# Mutating a nanobody against a Rhodococcus acetyltransferase

The target is an acetyltransferase from Rhodococcus rhodnii, or possibly one domain of it. The site spans several strands, a neighboring helical surface and the C-terminal tail. The binder is a 118-residue nanobody.

Target sequence: MTDTTVVDDPDNSRFVLRVGDAIAAFAEYRDEGAAREFFHTVTEPDFRGRGLARTLVEHALDDAEHRGLRVVPTCEYVAKVVSGEPRYQALVDG

Starting nanobody: QVQLQESGGGLVQAGGSLRLSCAASGTSVSSNIVGWYRQAPGKEREFVATILRRGSTYYADSVKGRFTISRDNAKNTVYLQMNSLKPEDTAVYYCAVLDMVRGFLFYWGQGTQVTVSS

Folding the sequences together gives this model.
């Protein structure tokens, strides 16, 4: 079974998705007060087409909800994920 | 139907200014998140600026201090004032709306070309 994990890497201000030992995707953020701006999402070429970016972004949004943060989705991919889910829509900094 | 029409692009010398407009119909710019994105040849589309419903603004680091996003609710239009333009700002600029009223649909305009010559 392929082991997929998502963890917050606060030293580099990003969530990282790993498949085994390999970094397959990451989502970069920066915080201002209680707002977390997700400004860049990357899926490594060898890992594209597997839904990994969605898994990563949903984990990061769930974490923001748990922490009581508001989300600013300046990254196009994060904006797409937010737009498709009512519960993520509620997180958007308005 | 939601439609977004960008305008104001063109050719300008480095150091110059342009003002882009995004006229919206079928949705309200004051009720939604509206942003500008750009795509240079051979590159992926990247974030430039966004304005939230309450007026807070966010910018990519590469344009901060040079570009200003604003809106005119009466004209249902969002603007991008682009100052101190550089050749690396050359791209097709797209307006995008995250329509939070119609069930959170993501809409794009057709784009407007900005070319900055050295």
């Amino acid at each position: 079974m392929t082991d997929t994990t998502v963890v917050d890497d606060p030293d580099n201000s990003r969530f990282v998705l790993r498949v085994g030992d390999a970094i397959a995707a990451f989502a970069e953020y920066r915080d201002e007060g209680a707002a977390r701006e997700f400004f860049h999402t990357v899926t490594e070429p060898d890992f594209r087409g597997r839904g990994l970016a969605r898994t990563l972004v949903e984990h990061a949004l769930d974490d923001a909800e748990h922490r009581g943060l508001r989300v600013v989705p300046t990254c196009e991919y994060v904006a797409k994920v937010v737009s498709g889910e009512p519960r993520y829509q509620a997180l958007v900094d308005g | 139907q939601v439609q977004l029409q960008e305008s104001g692009g063109g050719l300008v010398q480095a150091g110059g200014s342009l003002r882009l407009s995004c006229a919206a119909s079928g949705t309200s710019v004051s009720s939604n998140i509206v942003g500008w994105y750009r795509q240079a040849p051979g590159k992926e589309r990247e974030f430039v600026a966004t304005i939230l419903r309450r007026g807070s603004t966010y910018y990519a680091d590469s344009v901060k201090g040079r570009f200003t996003i604003s809106r005119d609710n009466a004209k249902n239009t969002v603007y991008l004032q682009m100052n101190s333009l550089k050749p690396e700002d050359t791209a097709v600029y797209y307006c995008a709306v995250l329509d939070m009223v119609r069930g959170f649909l993501f809409y794009w305009g057709q784009g407007t070309q900005v070319t900055v010559s050295s």

Numbering runs sequentially along each chain, without an antibody scheme. All structures and effects here come from computation, not experiment.

In the starting model, CDR2 faces the target's strands and tail, while CDR3 lies against its helices. In the framework, binder Y37 hydrogen-bonds to the backbone of target T74, and binder R45 and D61 form salt bridges with target E76 and R30, respectively. Each variant is made from, and compared with, the best design so far, called the template.

## CDR2 and the surrounding loops

The first variant is L52→G + Y58→S + Y59→W + F106→E. In the template, L52 rests on target D93, Y58 on target E37 and V72, and F106 on target A79, while Y59 grazes target R30. The predicted effect is strongly negative, and no reliable pose emerges. Losing so much nonpolar surface is a plausible cause, though the mutations cannot be judged separately.

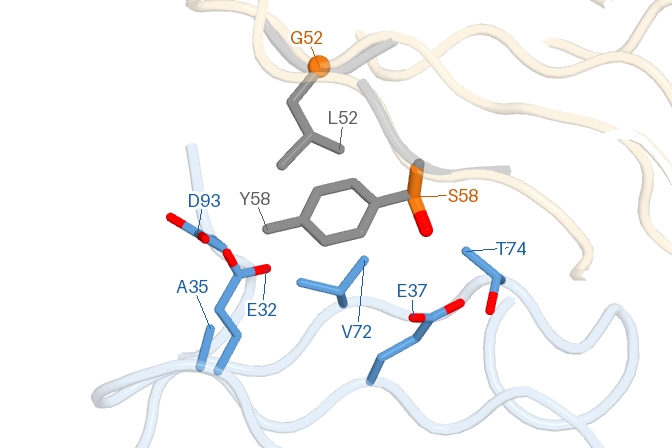
Y58→S and L52→G overlaid on the template's pose near target E37, V72 and D93, with old side chains gray, new ones orange and target residues blue. These views use one predicted model apiece and draw its polar contacts as dashes; the text counts only contacts that most of the models share.

T50→H replaces a small CDR2 residue that sits against target T74. The modelled interaction gets weaker, and the nanobody's placement becomes uncertain. An imidazole ring may be too bulky for the space threonine fills.

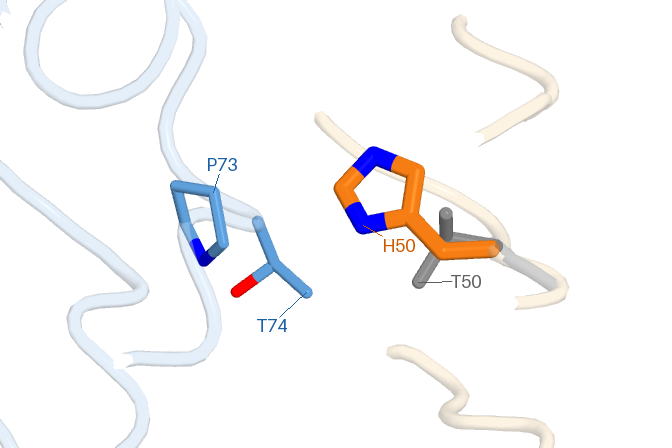
T50→H overlaid on the template's pose, beside target P73 and T74.

Next comes S28→T + R54→K + L98→F + M100→F. S28 has no lasting target contact, R54 lies against target G94 with a hydrogen bond between their backbones, and L98 and M100 touch target S83 and V92, respectively. The calculation heavily disfavors this variant and gives no dependable pose. The added rings might crowd CDR3 against the target.

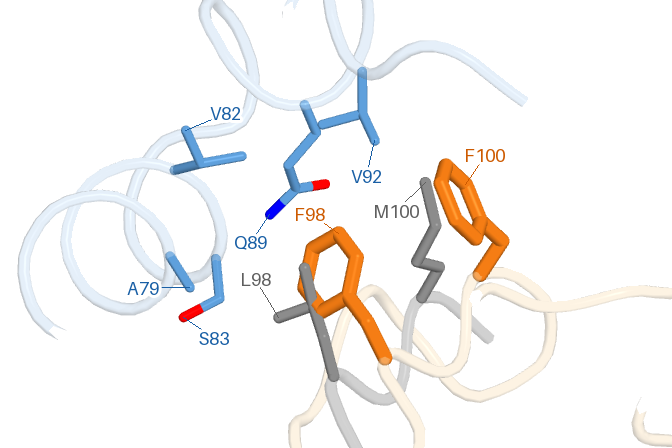
L98→F and M100→F near target A79, V82, S83 and V92.

L52→F + R54→K + Y58→F + F104→P alters the CDR2 contacts with target D93, G94, E37 and V72. It also replaces F104, which leans on target S83 and Q89 and hydrogen-bonds to S83 through its backbone. This is expected to be a much weaker binder, with no settled pose. Proline lacks both the aromatic ring and a backbone NH, which may contribute.

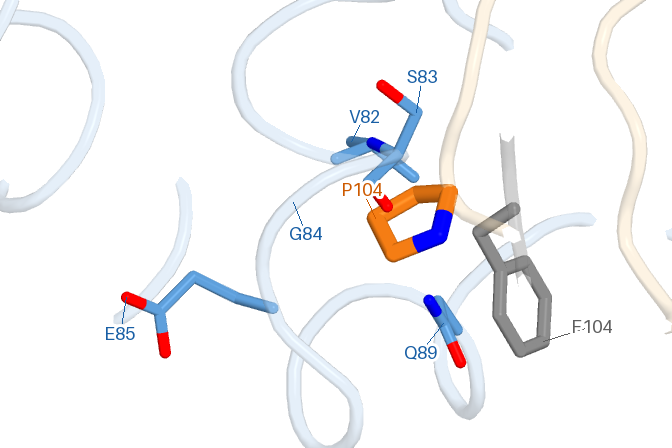
F104→P overlaid on the template's pose, near target V82, S83 and Q89.

S28→T alone adds a methyl group to a CDR1 residue with no steady partner on the target. The predicted effect is neutral. Threonine makes no lasting contact either, which probably explains the indifference, and S28 stays for now.

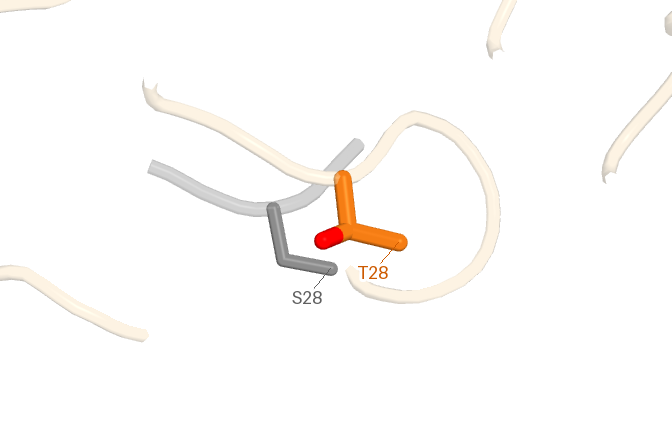
S28→T, with no target residue near enough to draw.

Y58→I exchanges the ring lying over target E37 and V72 for a branched aliphatic side chain. The mutation is computed to be unfavorable, and the pose is no longer well defined. Isoleucine is hydrophobic but short, and may not reach across this patch.

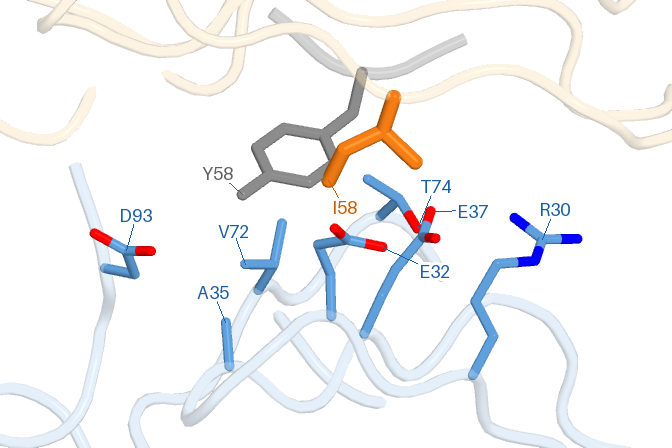
Y58→I near target E32, E37 and V72.

I33→P + Y58→E + L98→F + F106→L involves all three CDRs. I33 skims target V92, Y58 covers target E37 and V72, L98 meets target S83, and F106 meets target A79. The modelled interaction gets far weaker, without a trustworthy pose. Among several possible causes, the new glutamate would face the like charges of target E32 and E37.

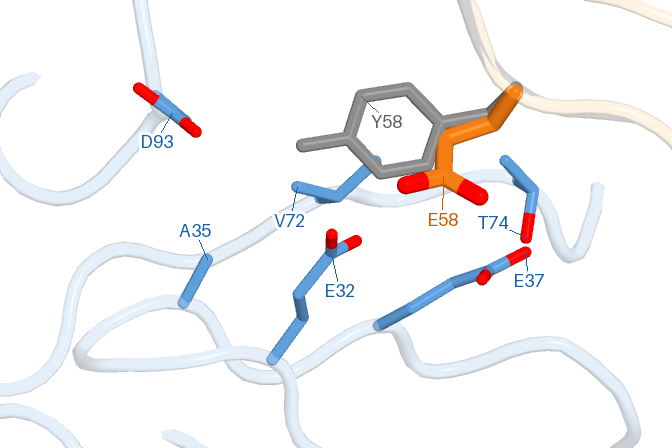
Y58→E overlaid on the template's pose, near target E32, E37 and V72.

S28→T + S31→D + R54→K + Y58→M changes two CDR1 serines with no steady target contact, the arginine at target G94, and the tyrosine over target E37 and V72. The calculation favors this variant, which becomes the template.

T28 and D31 remain unengaged, and K54 keeps the backbone hydrogen bond. M58 retains tyrosine's partners and also reaches target E32. Binder Y37 now rests against target T74, and binder F47 against target E37 and F39, although binder D61 loses its salt bridge. Flexible, unbranched methionine may let the framework settle closer, but no variant isolates its contribution.

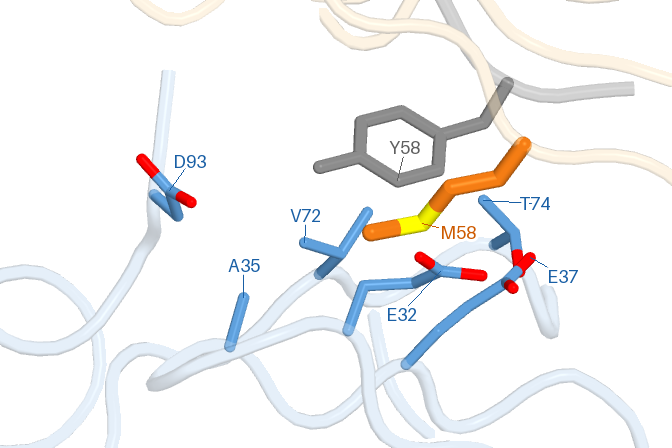
Y58→M near target E32, E37 and V72.

## CDR3 and its neighbors

I33→K + L52→Q + F104→L + F106→W is built on the new template. Here I33 touches target G94, L52 touches target V72, F104 spreads over target S83, Q89 and V92, and F106 covers target A79. The combination is computed to be very unfavorable, and its docking is unresolved. It makes two nonpolar contact residues polar and resizes both rings, any of which could spoil the fit.

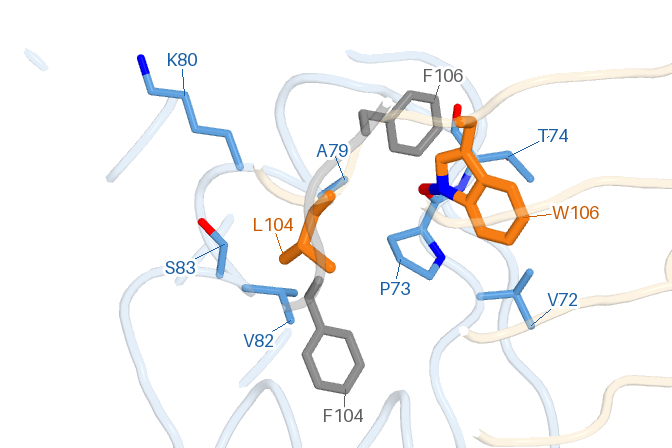
F104→L and F106→W near target P73, A79, V82 and S83.

In I33→V + Y59→R + G103→L + F104→M, residues 33 and 104 start with those same contacts, while Y59 and G103 only brush target R30 and S83, respectively. A much weaker binder is expected, and no convincing pose is found. Replacing both the flexible glycine and the adjacent ring may reshape CDR3.

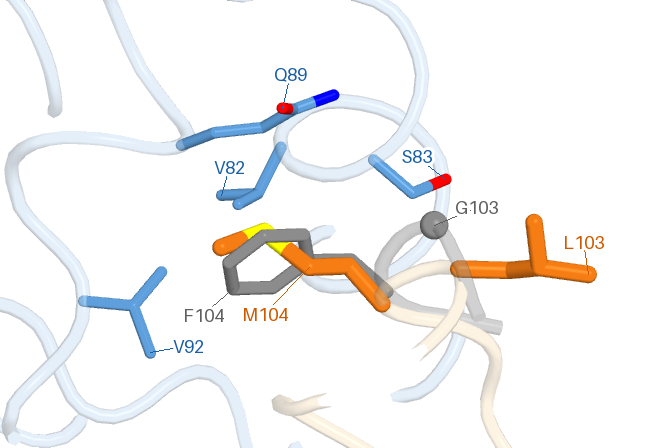
F104→M and G103→L near target V82, S83, Q89 and V92.

L98→F, now on its own, enlarges a side chain that sits against target P73 and A79. The predicted effect is negative. The ring keeps both partners and adds target V92, but binder M58 loses target E32. Extra bulk may shift the nanobody, so a local gain in contact need not help the whole interface.

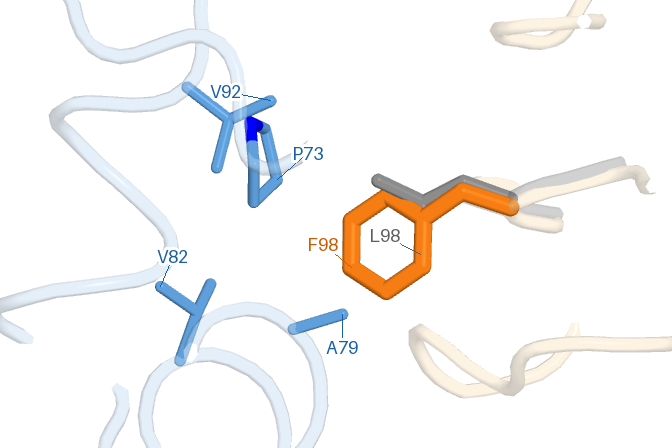
L98→F among target P73, A79, V82 and V92.

Over in CDR2, L52→Y replaces the leucine resting on target V72. The modelled interaction weakens sharply, leaving no credible pose. The site probably suits a medium-sized aliphatic group better than a large ring with a hydroxyl.

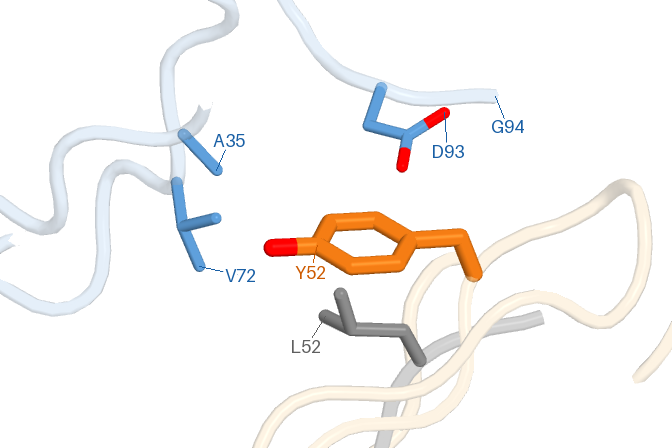
L52→Y near target A35, V72, D93 and G94.

G103→S gives a side chain to a CDR3 residue that just grazes target S83. The calculation disfavors it. Serine makes the same faint contact, but binder Y37, F47 and M58 lose their packing against target T74, F39 and E32, respectively. Glycine may permit a loop shape that seats the rest of the nanobody.

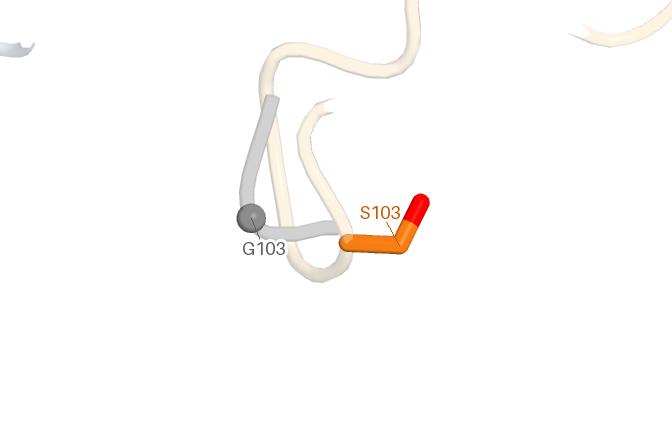
G103→S, with no target residue within drawing distance.

L52→F + K54→Q + F104→L + F106→A changes the CDR2 residues at target V72 and G94, along with the rings over target S83, Q89, V92 and A79. The predicted effect is severely negative, and the binding mode is uncertain. Removing both rings probably leaves the helical surface poorly covered, though the CDR2 mutations may matter too.

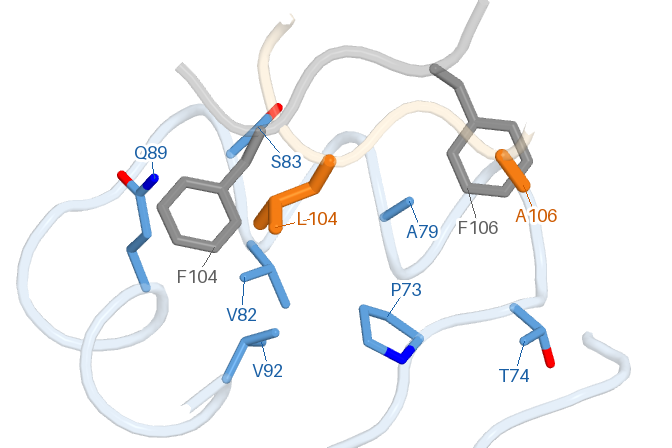
F104→L and F106→A near target A79, V82, S83 and Q89.

F106→Y adds just a hydroxyl to the ring on target A79. This is computed to be highly unfavorable, and the model cannot place the nanobody reliably. The hydroxyl may lack room or a hydrogen-bond partner, suggesting a snug, nonpolar site.

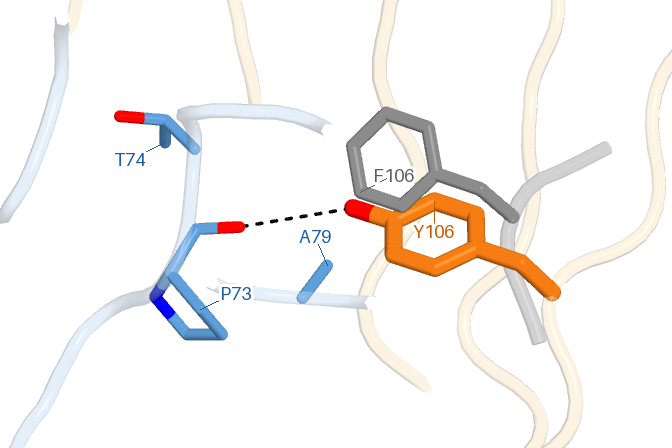
F106→Y beside target P73, T74 and A79.

## Around the target's C-terminus

I33→L moves the branch point of the CDR1 side chain touching target G94. The modelled interaction gets stronger, and this variant becomes the template. Leucine lies against target V72 and P73 instead, and binder D61 regains its salt bridge with target R30. Since the two residues are isomers, the gain probably comes from a better shape match to this nonpolar patch.

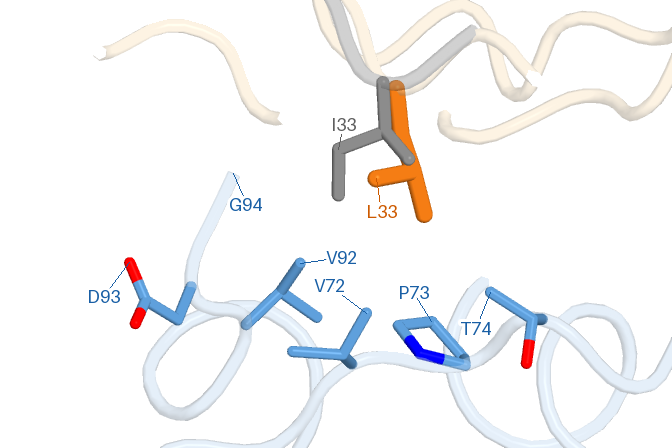
I33→L near target V72, P73, V92 and G94.

R53→S shortens a CDR2 residue that rests on target G94 and shares a backbone hydrogen bond with it. The variant is expected to be a stronger binder and is carried forward. Serine preserves both interactions, while binder K54 gains a salt bridge with target D93 and re-forms its own backbone bond to G94. Removing the bulky arginine may let the loop fit the tail more closely.

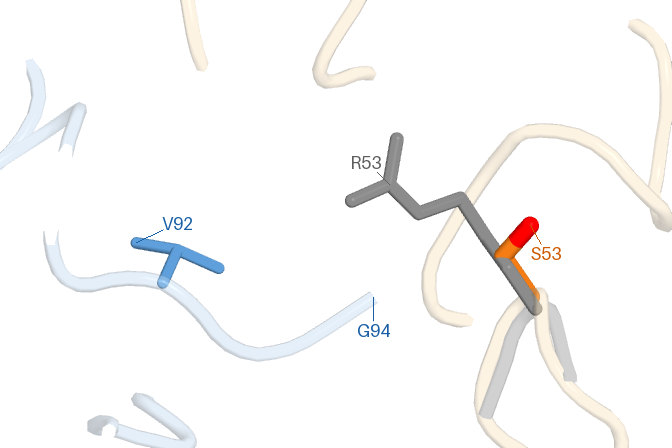
R53→S beside target V92 and G94.

L33→W + K54→N + Y59→D + M100→H follows. L33 touches target V72, and K54 engages target D93 and G94 while lying near the like charge of target R70. Y59 brushes target R30, and M100 skims the tail. The calculation strongly disfavors the variant and yields no firm pose. Tryptophan may overfill leucine's space, and asparagine cannot keep the salt bridge, but neither is tested alone.

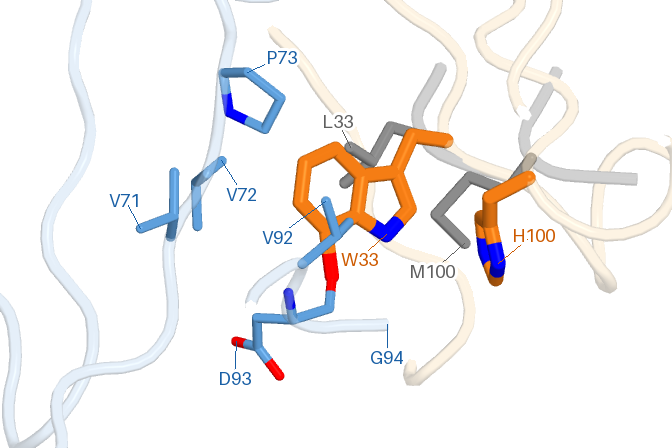
L33→W and M100→H near target V72, P73, V92 and G94.

## What this target wants

The best design overall carries S28→T + S31→D + I33→L + R53→S + R54→K + Y58→M. It is predicted to be a much stronger binder than the start, with moderate confidence in the modelled interface.

Final nanobody: QVQLQESGGGLVQAGGSLRLSCAASGTTVSDNLVGWYRQAPGKEREFVATILSKGSTMYADSVKGRFTISRDNAKNTVYLQMNSLKPEDTAVYYCAVLDMVRGFLFYWGQGTQVTVSS

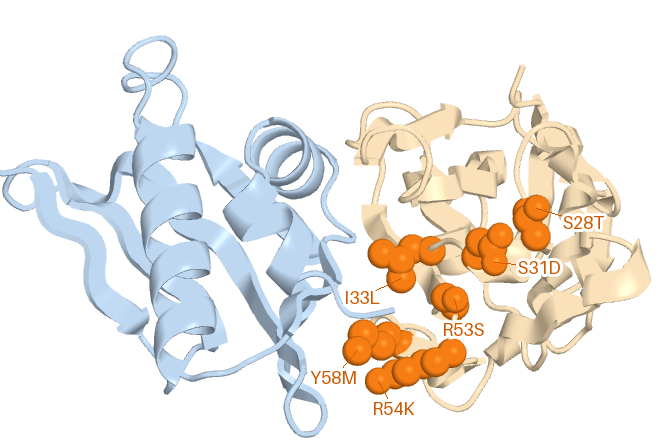
The final complex, with the target pale blue, the binder pale orange and the mutated side chains as orange spheres.

The predictions favor closely fitted aliphatic side chains around target V72, P73 and A79: leucines at binder 33, 52 and 98. They are joined by methionine at 58, which reaches target E32 and E37 but arrived with other mutations. At the tail, the favored pair is a small serine at binder 53 and a lysine at 54, both backbone-bonded to target G94, with the lysine also pairing with target D93.

Against the helices, the favored design keeps binder F106 over target E76 and A79, and F104 over target V82, S83, Q89 and V92, next to flexible G103. F104 was only mutated in combinations, so the need for its ring is less certain. Binder Y37, F47 and T50 surround target T74, W108 hydrogen-bonds to target E76, and D61 pairs with target R30. Of these, only T50 was varied.

The calculations argue against histidine at binder 50, tyrosine at 52 or 106, isoleucine at 58, phenylalanine at 98 and serine at 103. Most of these add bulk, which suggests that this surface prefers a well-matched shape to a larger side chain.